Side-chain swaps in a minibinder against endoribonuclease YbeY

A protein surface that mixes hydrocarbon with amides and charges poses a problem of compensation: a binder must displace water from the nonpolar parts while offering a partner to each polar group it buries. Here that surface belongs to endoribonuclease YbeY from Candidatus Uhrbacteria, and the binder is a helical protein of 72 residues. All structures are models, and every statement about binding rests on a prediction, not a measurement.

Target sequence: MIVFEVNFGTLKGGQRVPRRRIAAVFGATSRILKLSGRRSVSVAFVNTPAMRQLNEAYHGERGVTDVLAFPSDALSGRDGYLGEIVLHYSRAKQQAQARGVSVRRELDLLLVHGLLHLLGYDHDTDTKRARMFRLQDRILNL

Starting binder sequence: MTQEEIEKEMKGIEIMLILLVERLKSTGEPLEEKINSLIEELKELMKMIPEDTKSVKIAKRVIKAVEEEMAQ

In silico complex, binder last:
Amino acid sequence: MIVFEVNFGTLKGGQRVPRRRIAAVFGATSRILKLSGRRSVSVAFVNTPAMRQLNEAYHGERGVTDVLAFPSDALSGRDGYLGEIVLHYSRAKQQAQARGVSVRRELDLLLVHGLLHLLGYDHDTDTKRARMFRLQDRILNL
Amino acid sequence: MTQEEIEKEMKGIEIMLILLVERLKSTGEPLEEKINSLIEELKELMKMIPEDTKSVKIAKRVIKAVEEEMAQ
């Protein structure tokens, strides 16, 4: 079971992903991966200055991205705490437009993508990328 | 604690600080004491590793940014 806390920052009503949608995406992920035990995640939507600061400090890239994932480590985490998924709504909207999908669909993808990173999945090889993409597709079609 | 372990703990605190400041500014939740306590904890960890390390330079930059956001 994956529990979560979400901070929408300065987002207004129509920009906020419904909590039940986040729960459904995380629930589908837990079910498909057959995760046991209780896990927890922090989800945060941040403004441009905060995203730039995080991206530049910890990923070595300038500017703003749509999602960052910060896995917990033993010294900073609680038992079962996976870490943080940090999203930037305006950048996600731009990516959705570029891909020809709705913002809601793009946010679902980013939530799954971030969660898979917290669970130890990566995409640094073509094989791992294909595996991660197949998992994301299965999760989002439930 | 090894230097690697200290650096990992510092990174966790720094991320938490950035997210807590964003939460303070977006919701008005009274988080100032928690933020200040984490800054002090980060400063104590910084004393445990060489001052010229990348991790200390990043921590100083995060503290400065957080303090500037708190002053707005």

Every swap is in the binder. Each mutant is built on, and compared with, the best design so far, called the baseline. The starting design is the initial baseline, and it has no reliable placement on the target, so its residues have no assignable contacts.

The first mutant, E9D, shortens an acidic side chain in the binder's first helix by one methylene group. Computed binding is essentially unchanged, and the swap is not kept. The charge is the same, and the binder's position remains uncertain.

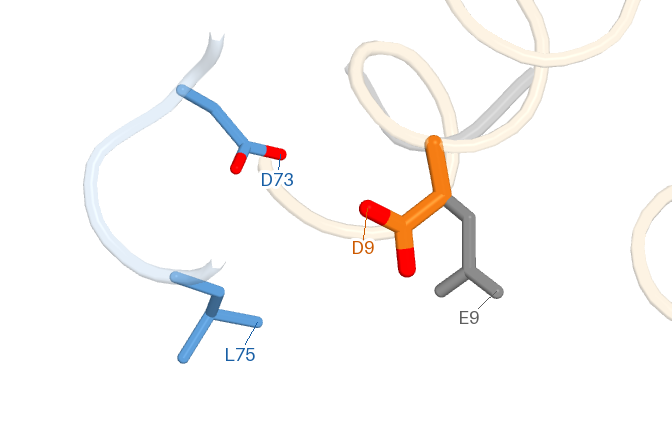
The E9D swap with target D73 and L75, with the old side chain in gray, the new one in orange and target residues in blue. Dashes in these pictures mark polar contacts in a single prediction; a bond that most other predictions lack is treated as absent in the text.

The next mutant combines E9L, I15Y and R23E in the first helix with V62L in the third. Together they remove an acid, add an aromatic ring, reverse a charge and enlarge an aliphatic side chain. Computed binding goes down, and all four are dropped. With no dependable pose and no separate tests, the loss cannot be traced to any one of them.

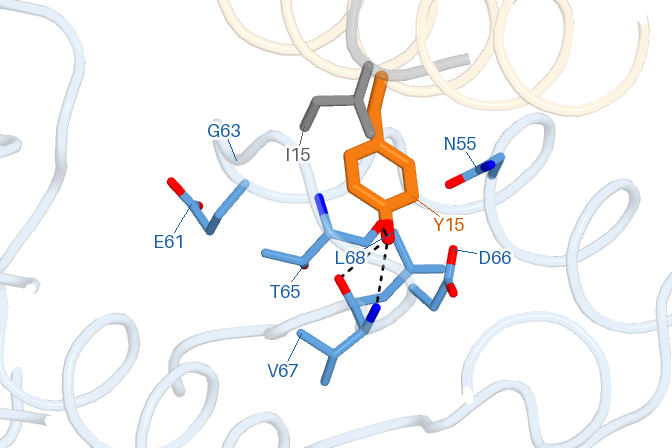
The I15Y swap, with the old binder laid onto the new pose, and target residues including N55, D66, V67 and L68.

S26Q replaces a small hydroxyl side chain in the first helix with a longer amide. This takes computed binding down, so serine stays. The mutant still lacks a settled position, and no contact explains the difference.

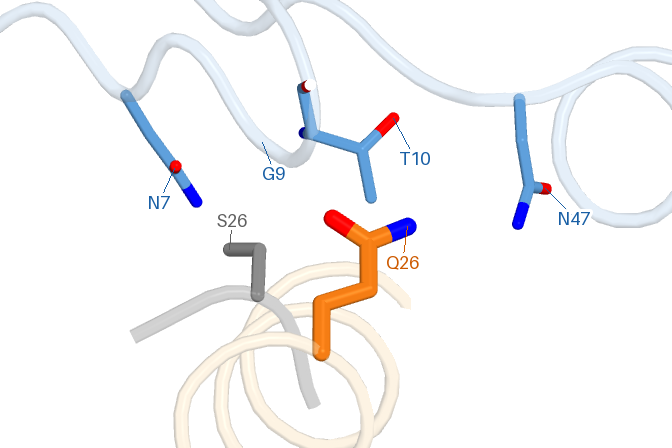
The S26Q swap with target N7, G9, T10 and N47.

S26K puts a long, positively charged side chain in place of the same serine. Computed binding again goes down, and the placement is again unreliable. Glutamine and lysine differ in charge but both reach much farther than serine, which tentatively suggests a preference for a small residue here.

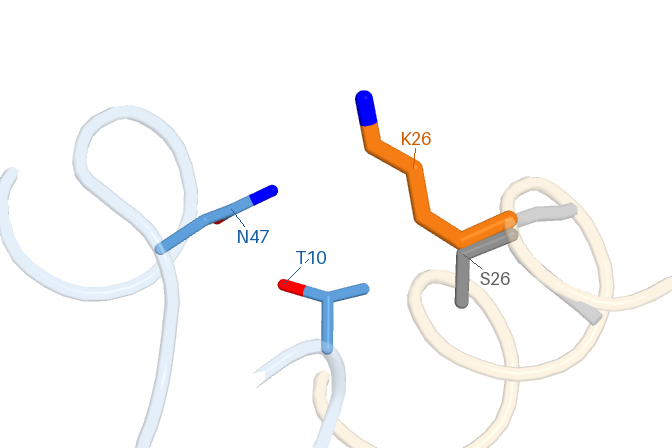
The S26K swap, with the old binder laid onto the new pose, and target T10 and N47.

I18R exchanges a branched hydrocarbon in the first helix for a flexible chain ending in a guanidinium group. The baseline holds, since computed binding goes down. Arginine would be costly to bury without a partner, but there is no trustworthy pose in which to check that explanation.

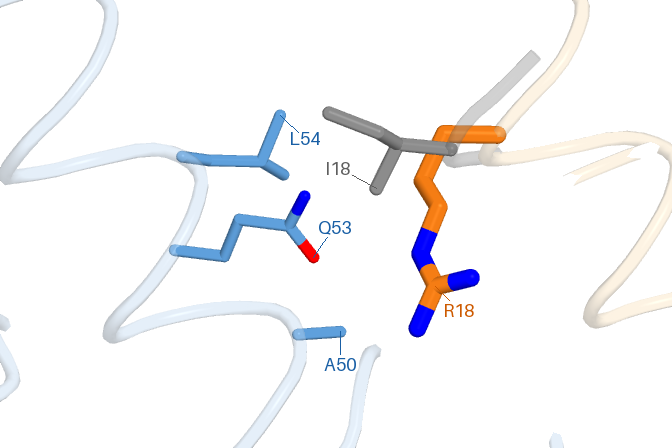
The I18R swap with target A50, Q53 and L54.

At the adjacent position, L19Y turns leucine into a larger residue with a phenol ring. Down goes computed binding, and the swap is discarded. The binder remains without a clear docking site, so any role for the extra bulk or the hydroxyl is conjecture.

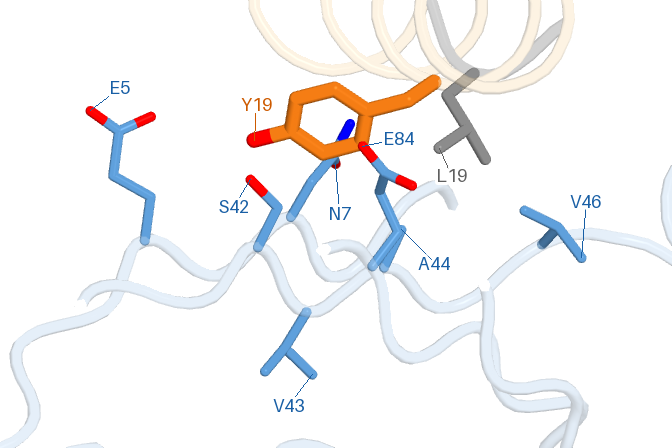
The L19Y swap with target residues including N7, A44, V46 and E84.

E5S removes a negative charge near the start of the first helix. Computed binding holds about level, and the baseline is retained. Neither glutamate nor serine at this position gives a well-defined complex.

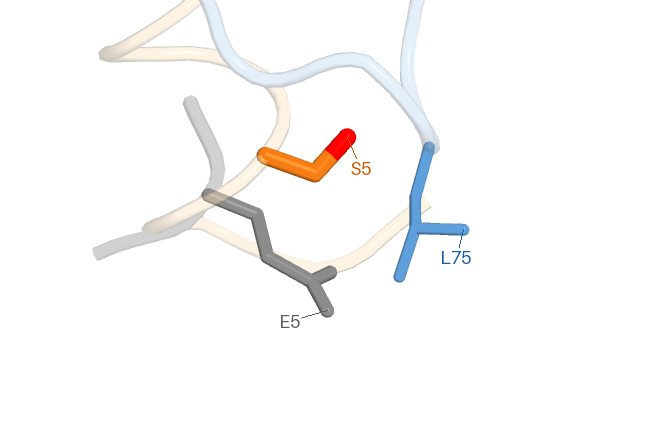
The E5S swap with target L75.

L19I keeps the size and nonpolar character of leucine but moves its branch next to the backbone. Computed binding goes down, and leucine is kept. Shape may matter here, as may the lower helix propensity of isoleucine, though the uncertain pose supplies no contacts to decide the question.

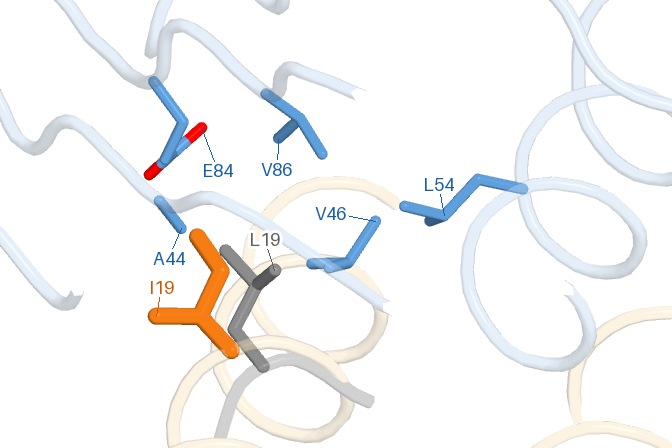
The L19I swap with target A44, V46, L54, E84 and V86.

E22N replaces a glutamate in the first helix, still without known partners, with a shorter, neutral amide. Computed binding goes up, and this mutant becomes the baseline. The binder now has a credible position on the target. Its N22 forms hydrogen bonds with the backbone of target F45 and N47 and with the N47 side chain, and lies against target V46 and A50. An amide can both donate and accept hydrogen bonds, which probably suits this stretch of exposed backbone better than a longer carboxylate that can only accept them.

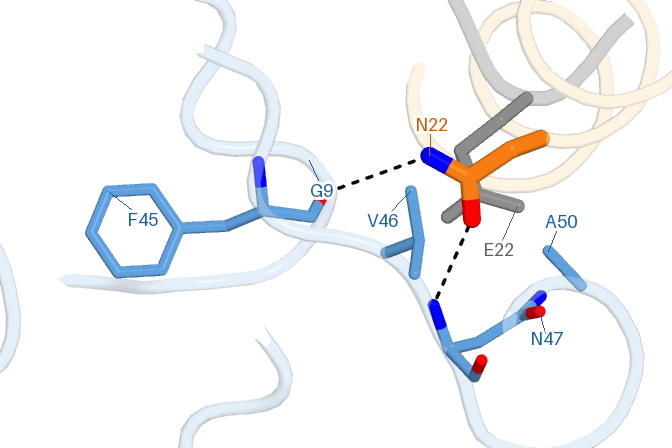
The E22N swap with target G9, F45, V46, N47 and A50.

Four swaps then arrive together: E14D, I15V and I18L in the first helix, and R61F in the third. In the baseline, binder E14 hydrogen-bonds to target Y58, binder I15 rests against target L54, Y58 and F70, and binder I18 covers target A50, Q53 and L54. Binder R61 only grazes target E56 and A57. Computed binding goes down, and the set is rejected. The pose becomes uncertain again. Shortening two contacting side chains and reshaping another may loosen the fit around target L54 and Y58, but the individual effects cannot be separated.

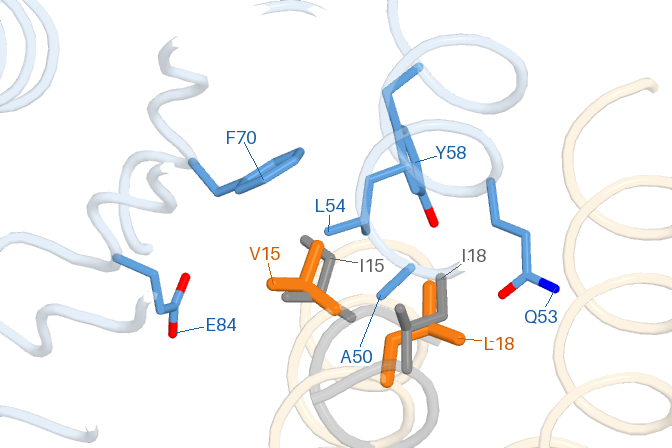
The I15V and I18L swaps with target A50, Q53, L54, Y58, F70 and E84.

N22V substitutes a small branched hydrocarbon for the asparagine that bonds to target F45 and N47 and touches target V46 and A50. With valine, computed binding goes down, so N22 remains. The mutant has no dependable placement. Valine has no side-chain donor or acceptor, and the likely cost is the loss of hydrogen bonds that help locate the helix.

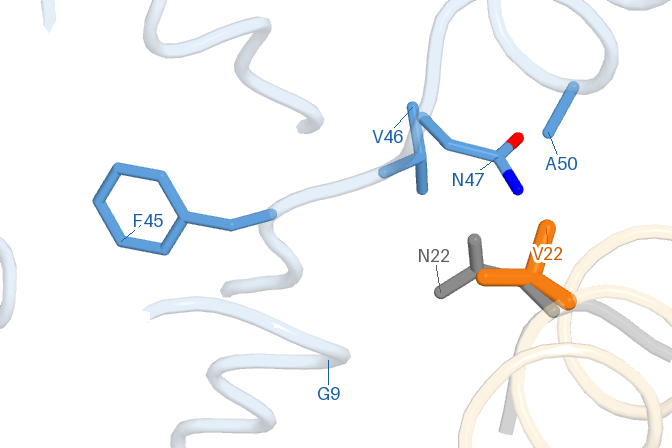
The N22V swap with target G9, F45, V46, N47 and A50.

Another mutant joins K11M and I18V in the first helix with V62T and A65Y in the third. Beforehand, binder K11 leans on target Y58, binder I18 lies over target A50, Q53 and L54, binder V62 has no consistent partner, and binder A65 touches target Q53. Computed binding goes up sharply, and all four swaps enter the baseline.

Binder M11 now reaches target F70 as well as Y58, while the smaller V18 keeps target A50 and L54. Binder T62 hydrogen-bonds to target Q53, and binder Y65 lies against target P49 and Q53 and bonds to the backbone of target A50. Elsewhere, binder R23 comes to rest on target N7, and binder N22 loses a hydrogen bond to target N47. Methionine plausibly suits the aromatic rings, and the two new hydroxyl groups give the third helix polar attachments to the target. No swap is tested alone, however, so the credit belongs to the set.

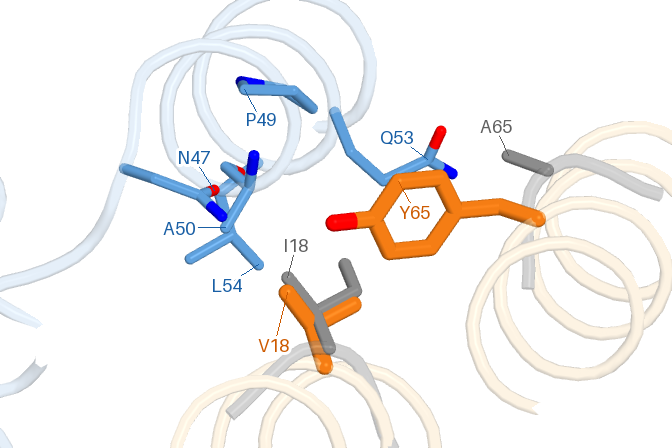
The I18V and A65Y swaps with target N47, P49, A50, Q53 and L54.

G12K adds a long basic side chain to the first helix, where glycine makes no lasting contact with the target. The result is a large step up in computed binding, and the lysine is carried forward. Binder K12 forms a salt bridge with D73, in a loop of the target. That charge pair is the most direct explanation, although replacing glycine may also stabilize the helix. Neighboring contacts shift as well. Binder E14 gives up its hydrogen bond to target Y58 and settles against target A57, while binder I15 gains contact with target L54 and binder V18 with target Q53. Binder M11 leaves target F70, and binder L19 leaves target V86.

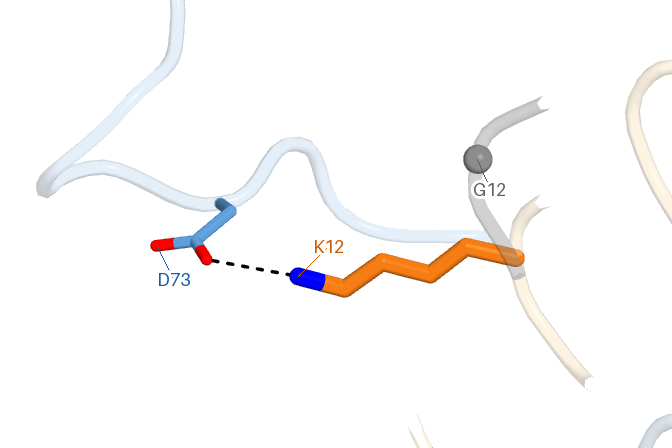
The G12K swap with target D73.

E14M replaces the glutamate lying against target A57 with an uncharged side chain of similar length. There is no appreciable change in computed binding, and E14 stays. Methionine touches the same alanine, while binder T62 loses its hydrogen bond to target Q53. The contact at position 14 seems not to require a charge, and a more hydrophobic residue brings no net benefit.

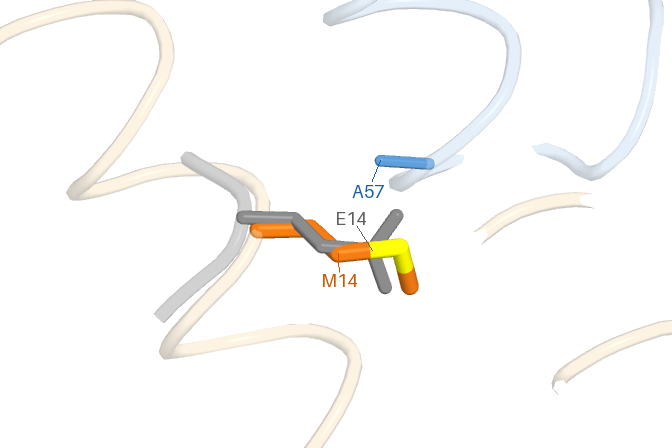
The E14M swap with target A57.

N22L returns to the asparagine, which in the present baseline only brushes target N7, F45 and V46. Computed binding goes down, and the swap is set aside. Leucine does make contact with target V46 and A50, but binder L19 loses its hold on target L54. The earlier hydrogen bonds of N22 are no longer evident in the baseline, so their loss cannot readily explain this result. Taken with glutamate and valine, leucine suggests that a compact, neutral, polar residue fits best beside this part of the target backbone.

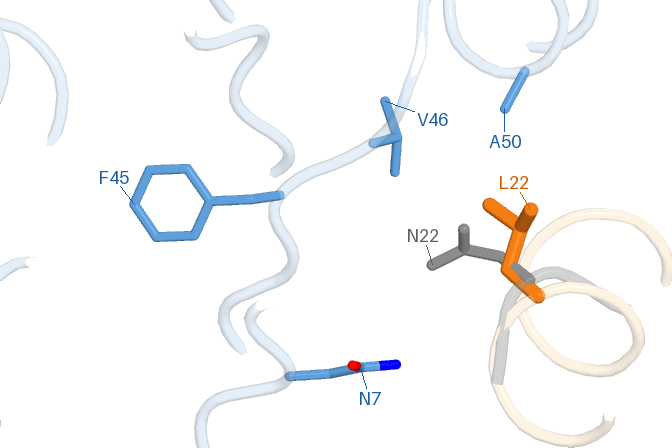
The N22L swap with target N7, F45, V46 and A50.

T53I replaces a threonine in a binder loop, with no steady partner on the target, by a nonpolar residue that is also branched near the backbone. Computed binding stays much as it is, and the baseline stands. Isoleucine makes no regular contact either, consistent with a position outside the interface.

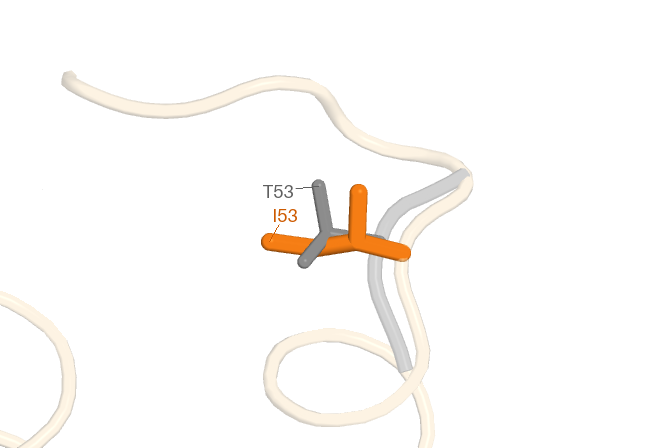
The T53I swap, with no target residue close enough to be drawn.

L19M offers an unbranched, more flexible side chain in place of the leucine that sits against target L54 and E84. This sends computed binding down, and leucine is retained. Methionine keeps target L54 and trades E84 for V86, while binder K12 gains close contact with target D73. These contacts do not obviously account for the decline. The earlier results with tyrosine and isoleucine, though obtained without a reliable pose, also point to a preference for the shape of leucine.

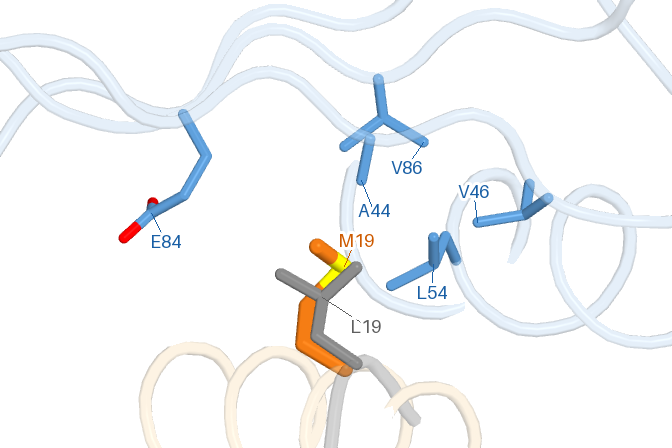
The L19M swap with target A44, V46, L54, E84 and V86.

L19E introduces a carboxylate at the same position, where leucine meets target L54 and E84. Computed binding goes down steeply, and the mutant is rejected. The binder no longer has a reliable pose. Glutamate would bring a negative charge against a hydrophobic side chain and close to another acid, so the cost of removing its water and the repulsion between like charges probably both contribute.

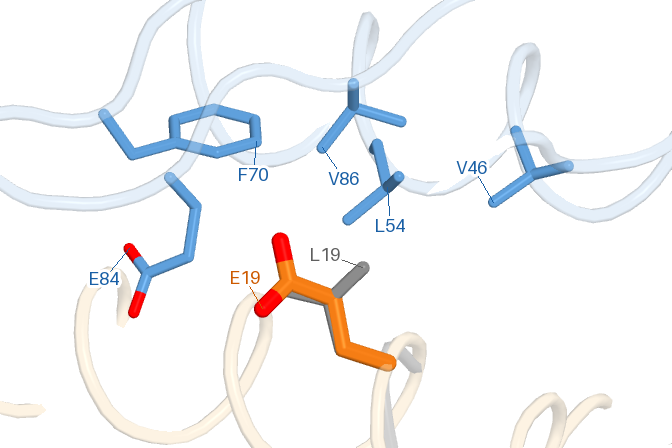
The L19E swap, with the mutant laid onto the earlier design's pose, and target V46, L54, F70, E84 and V86.

The best design overall is the baseline established by G12K, which carries K11M, G12K, I18V, E22N, V62T and A65Y. Its computed binding is far above that of the starting design, and its interface is predicted with confidence.

Final binder sequence: MTQEEIEKEMMKIEIMLVLLVNRLKSTGEPLEEKINSLIEELKELMKMIPEDTKSVKIAKRTIKYVEEEMAQ

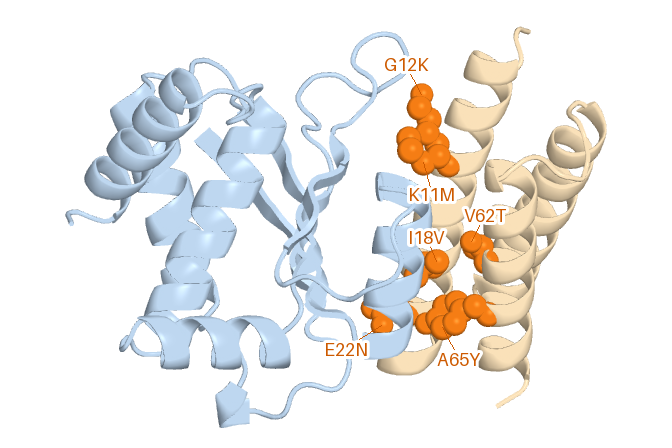
The whole final complex, with the target in pale blue, the binder in pale orange and the side chains that differ from the start as orange spheres.

The predictions favor a binder that lays a nonpolar helical face across target A50, L54, Y58 and F70. Binder I15, V18 and L19 form its center, with M11 against target Y58. Position 19 does best with leucine, which outperforms aromatic, differently branched, unbranched and acidic replacements. At the edge of this face, the clearest large gain from a single swap comes from lysine at binder position 12, paired with target D73. Farther along the helix, the models favor asparagine at position 22, and serine at position 26, which in the final complex hydrogen-bonds to target N7 and touches target G9.

The binder's third helix supplies a more polar set of contacts. Its T62 hydrogen-bonds to target Q53 and its Y65 covers target P49, A50 and Q53, although their benefit is seen only as part of a group. Binder K54 bonds to the backbone of target G60, and binder I58 rests against target E56. Binder R61 forms a salt bridge with that same glutamate, despite lying near the like charge of target R62.

The predictions disfavor, above all, an acid at binder position 19 beside target E84. They also disfavor glutamate, valine or leucine at position 22 and, on weaker evidence from designs without a settled pose, arginine at position 18 and long side chains at position 26. Added hydrophobicity at positions 14 and 53 brings no computed gain, so nonpolar side chains appear most useful where their shape matches the target's own nonpolar patch.